# A nanobody against TsaE, one side chain at a time

Our starting design is a nanobody modelled against TsaE, a bacterial protein involved in making the tRNA modification threonylcarbamoyladenosine.

Here is the target: MSEEFRLISTSPEQTREAGRLLGGLLQGPVLIFLIGEMGGGKTCFTQGIGAGISGAAEICLTSPSYTLMNFYPGRLDLYHFDLFRLHGEEDLEDIGFSEYLEEEGVVVVEWADRIDCSRRDGLLVRFDYQSETRRLLVFSASGEAGEKLLRRFCRELTAKGKSLPDLLPTRLYQEEDDTV

And here is the starting binder: QVQLVESGGGLVQAGGSLRLSCAASGRTSVIHTVGWFRQAPGKEREFVAAILIRGGTAYYADSVKGRFTISRDNAKNTVYLQMNSLKPEDTAVYYCAAATVISRLYDDENNYVYWGQGTQVTVSS

We number each chain sequentially, without an antibody numbering scheme. All three binding loops meet the target. CDR1 lies against target Met69, Phe71 and Pro73, with binder His32 hydrogen bonding to target Tyr100. CDR2 covers target Ile95 and its acidic neighbours, while CDR3 makes backbone hydrogen bonds with target Tyr66, Leu68 and Met69.

Every structure here is predicted, and every effect comes from comparing computed interfaces, with nothing measured. We judge each candidate against the parent sequence, meaning the best design so far.

## CDR1 beside target Phe71

We begin with binder Val30 to Leu, and predicted affinity is about the same. Leucine keeps valine's contact with target Phe71 and reaches Pro73 as well, but binder Gly55 loses its backbone hydrogen bond to target Glu99. Perhaps the gain and loss cancel. We keep valine.

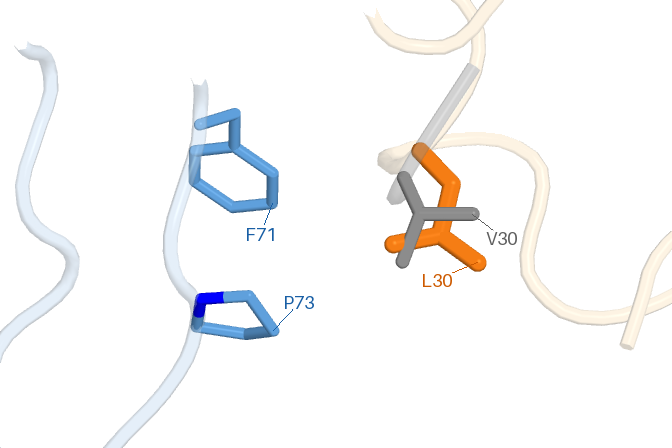
Binder Val30 to Leu beside target Phe71 and Pro73, with the old side chain gray, the new one orange and target residues blue. Here and below, any dashes link polar atoms that lie close in one sampled model; the discussion ignores those that don't recur across predictions.

## Around target Tyr66 and Glu103

Now take binder Leu105 to Gly, in CDR3. The modelled interface deteriorates. Leucine rests against target Tyr66, whereas with glycine the binder cannot be placed reliably. Removing the side chain may cost packing or loosen the loop, and we leave this mutation behind.

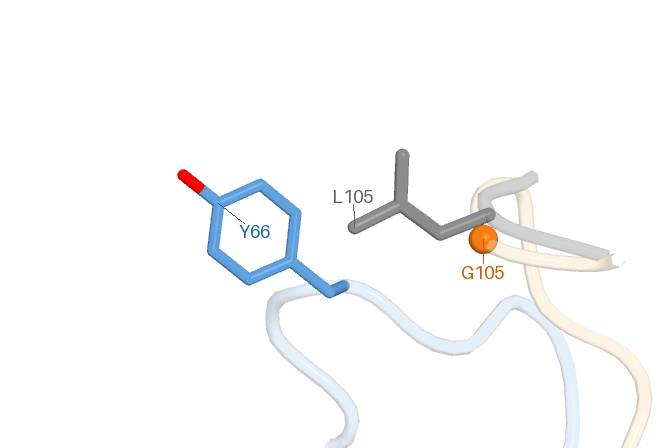
Binder Leu105 to Gly, with target Tyr66.

Next door, binder Arg104 to Thr leaves predicted affinity essentially unchanged. Threonine gives up arginine's packing against target Tyr66 and His87, along with the hydrogen bond to His87, and binder Gly55 again loses its bond to target Glu99. But the backbone pairing with Tyr66 and the contact with target Leu68 survive, and threonine adds its own hydrogen bond to the Tyr66 backbone. Arginine seems replaceable, though the parent sequence stays as it is.

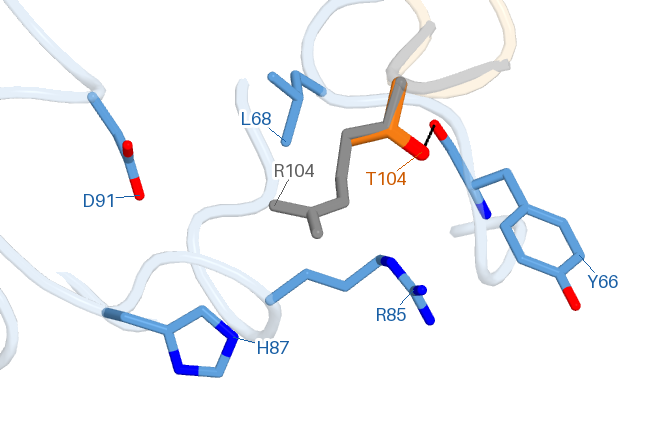
Binder Arg104 to Thr among target Tyr66, Leu68, Arg85 and His87.

Our next candidate combines binder Arg54 to Lys with Arg104 to Leu. Together they are predicted to boost binding. In CDR2, lysine preserves the salt bridge to target Glu103 and the packing against Tyr100, and also touches Glu99. Leucine keeps the contacts with target Tyr66 and Leu68 while exchanging His87 for Arg85. A neutral side chain may sit more comfortably near that positive charge, but this candidate alone cannot divide the credit. Both mutations enter the parent sequence.

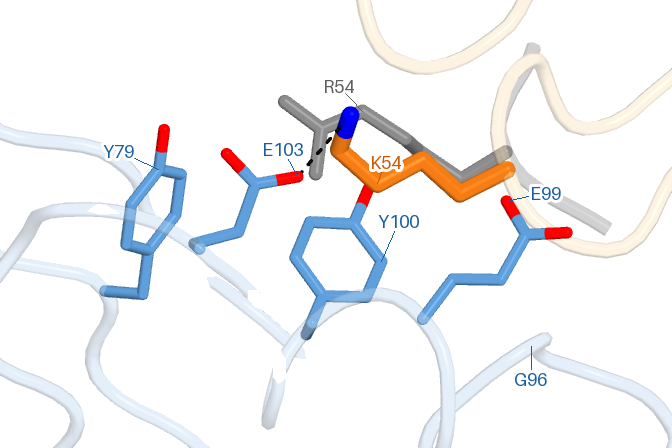
Binder Arg54 to Lys, with target Glu99, Tyr100 and Glu103.

What about binder Ser103 to Gly? Predicted affinity is far lower. Serine hydrogen bonds to the backbone of target Tyr66, and the glycine version has no trustworthy placement on the target. Glycine removes the hydroxyl and frees the backbone, so we can infer that serine helps hold CDR3 in position. Serine stays.

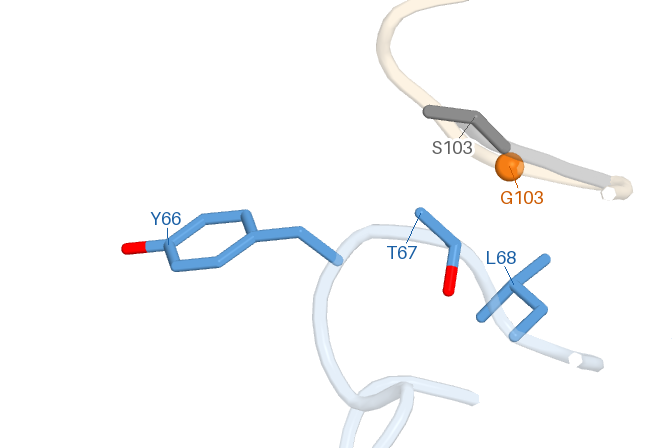
Binder Ser103 to Gly alongside target Tyr66, Thr67 and Leu68.

## The CDR1 edge at target Pro73

With binder Arg27 to Ile, the modelled interface is about as good as before. Arginine leans on target Pro73, while isoleucine finds no lasting partner. That suggests this peripheral contact contributes little, and we retain the parent sequence.

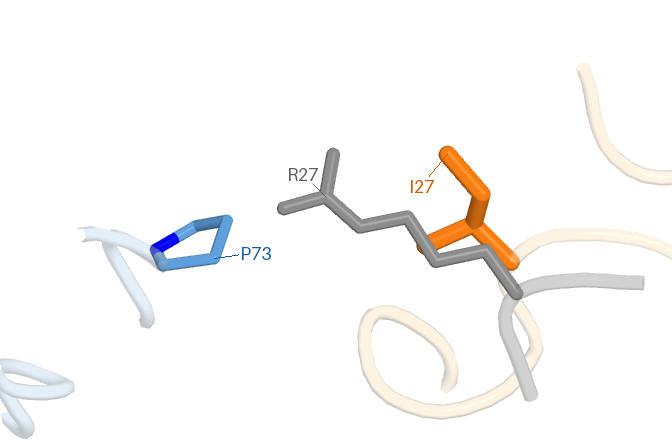
Binder Arg27 to Ile near target Pro73.

## CDR2 and the target's helical face

We turn to binder Gly55 to Ala, and the modelled interface improves. Glycine offers a backbone hydrogen bond to target Glu99; alanine instead settles against target Ile95. Placing a methyl group on that hydrophobic side chain is plausibly worth more than the polar contact it replaces. We carry alanine forward.

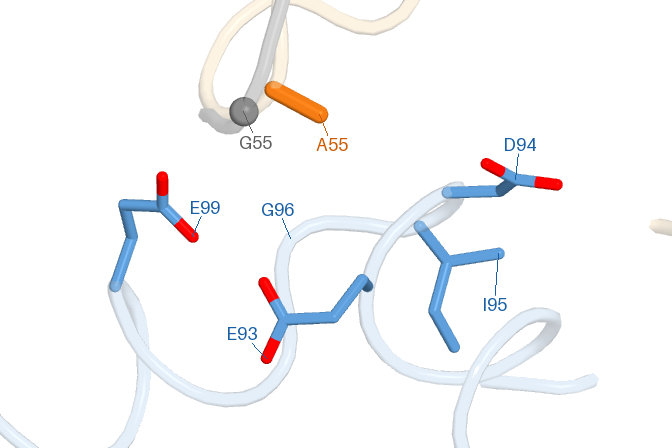
Binder Gly55 to Ala, with target Asp94, Ile95, Gly96 and Glu99.

Binder Lys54 to Arg, which restores the starting residue, is predicted to diminish binding. Arginine still meets target Tyr100 and forms the salt bridge with Glu103, but lacks lysine's packing against that glutamate. It does make that contact in the starting design, so the explanation is incomplete. Still, we have now isolated position 54: in this background, the predictions prefer lysine despite the identical charge, and we keep it.

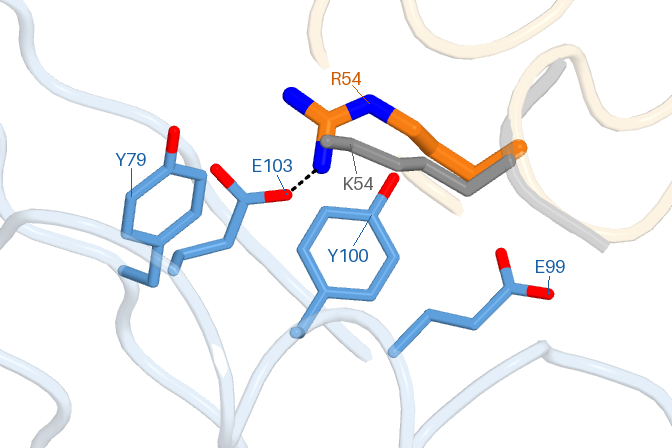
Binder Lys54 to Arg facing target Tyr100 and Glu103.

## Side chains over target Tyr66 and Ile95

Back in CDR3, binder Leu105 to Glu makes little difference to predicted affinity. Glutamate lies against target Tyr66 as leucine does, presumably using the hydrocarbon part of its side chain. Recall the glycine candidate: having a side chain here may matter more than its being hydrophobic. Leucine remains.

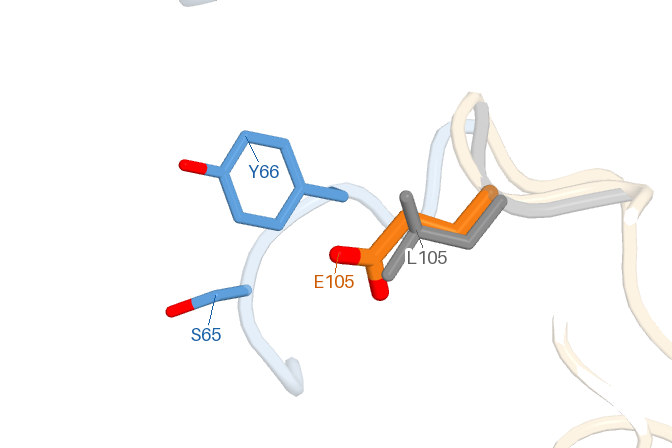
Binder Leu105 to Glu beside target Ser65 and Tyr66.

For binder Leu52 to Phe, predicted affinity holds roughly level. Either residue covers target Ile95. Elsewhere, binder Thr57 gains packing against target Asp94, while binder Ile102 loses its packing against target Leu68. The larger ring appears only to redistribute contacts, and we do not adopt it.

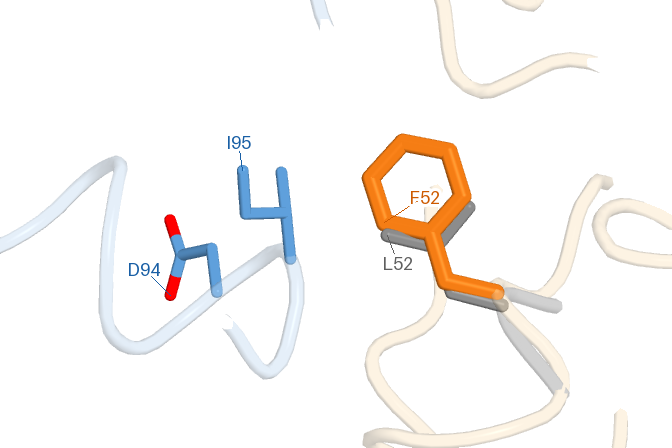
Binder Leu52 to Phe, with target Asp94 and Ile95.

## CDR3 along the target strand

Now consider binder Val101 to Gly. Predicted affinity is higher. Valine contacts target Thr67, whereas glycine only grazes Met69 and Asn70. Its neighbour, binder Thr100, however, gains a hydrogen bond between its backbone and that of target Phe71. Removing a branched side chain may let the loop align more closely with the target strand. Glycine joins the parent sequence.

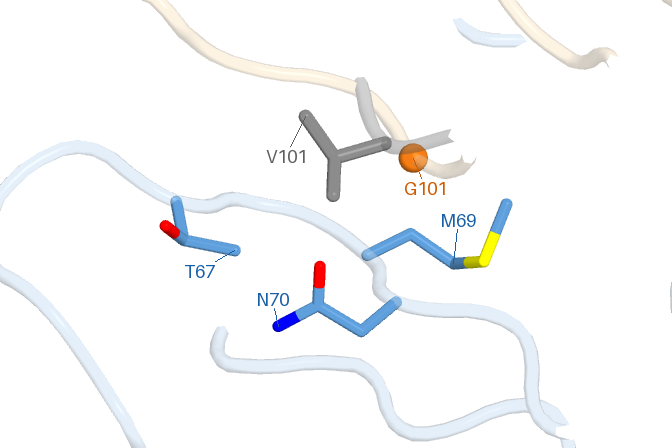
Binder Val101 to Gly along target Thr67, Met69 and Asn70.

On this new background we revisit binder Leu105 to Glu, and the modelled interface again shows no clear change. Both side chains rest on target Tyr66, so the charge seems tolerated without being useful. We continue with leucine.

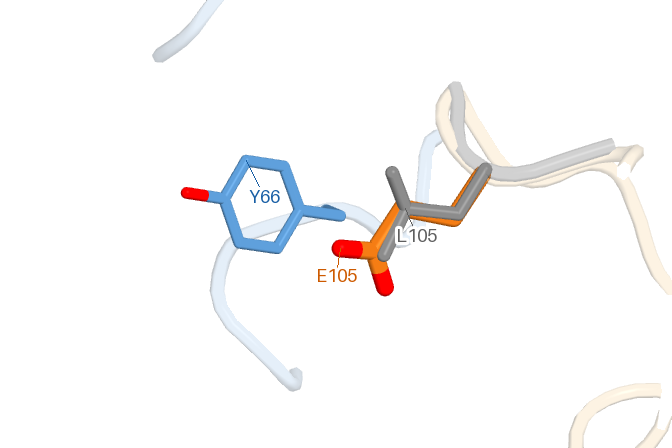
Binder Leu105 to Glu next to target Tyr66.

## CDR1 and the aromatic patch

Here we pair binder His32 to Asn with Val113 to Ala, and predicted affinity is lower. Asparagine keeps the contact with target Met69 and the hydrogen bond to Tyr100, but loses histidine's packing against Phe71. The backbone bond from binder Thr100 to target Phe71 also disappears. Position 113, in CDR3, has no consistent target contact with either residue. That points toward the missing histidine ring, although an indirect effect of alanine remains possible. We take neither mutation.

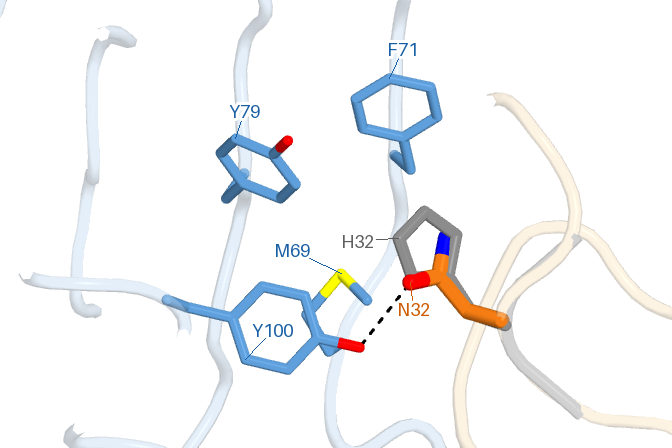
Binder His32 to Asn among target Met69, Phe71, Tyr79 and Tyr100.

Changing binder Ser29 to Gln leaves predicted binding much as it is. Both residues merely brush target Phe71, so the longer neutral side chain apparently finds nothing new to hold. The parent sequence keeps serine.

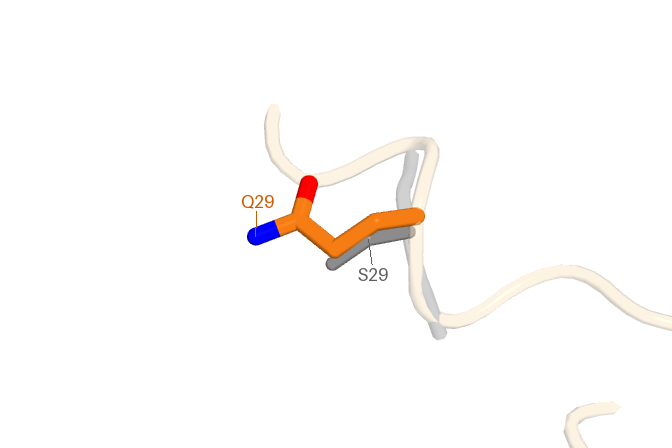
Binder Ser29 to Gln, with no target residue near enough to be drawn.

At the same position we try binder Ser29 to Arg, and the modelled interface improves. Where serine only skims target Phe71, arginine lies against it and forms a salt bridge with target Asp77. Given the glutamine result, the likely advantage is long reach combined with a positive tip. We adopt arginine.

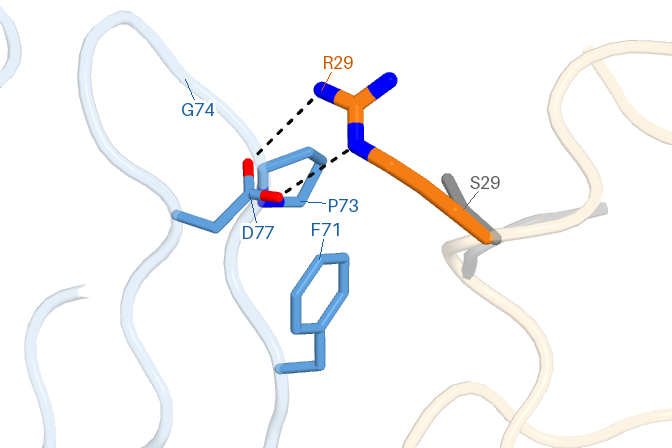
Binder Ser29 to Arg, with target Phe71, Pro73, Gly74 and Asp77.

## The whole interface

That gives us our best design: QVQLVESGGGLVQAGGSLRLSCAASGRTRVIHTVGWFRQAPGKEREFVAAILIKAGTAYYADSVKGRFTISRDNAKNTVYLQMNSLKPEDTAVYYCAAATGISLLYDDENNYVYWGQGTQVTVSS

It carries Ser29 to Arg, Arg54 to Lys, Gly55 to Ala, Val101 to Gly and Arg104 to Leu. Its predicted affinity is far higher than that of the starting design, and its interface is modelled with confidence.

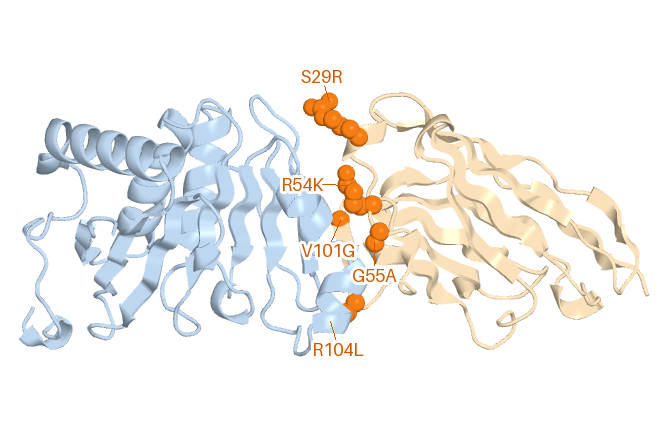
The final complex, with the target pale blue, the binder pale orange and side chains that differ from the start as orange spheres.

So what does TsaE want from a binder? The predictions favor a CDR3 that pairs with the target backbone between Tyr66 and Phe71. Binder Gly101 seems to allow that fit, Ser103 supplies a hydrogen bond, and Ile102, never varied here, nestles among target Leu68, Met69, Ile95 and Tyr100. Binder position 104 accepts several chemistries, and position 105 takes leucine or glutamate against target Tyr66.

Around that core, the predictions favor binder Ala55 against target Ile95, probably the His32 ring against target Phe71, and well placed positive charges: binder Arg29 for target Asp77, and binder Lys54 for target Glu103. They give no reward for extra bulk at binder positions 30 or 52, and they advise against arginine at 54 and against glycine at 103 or 105.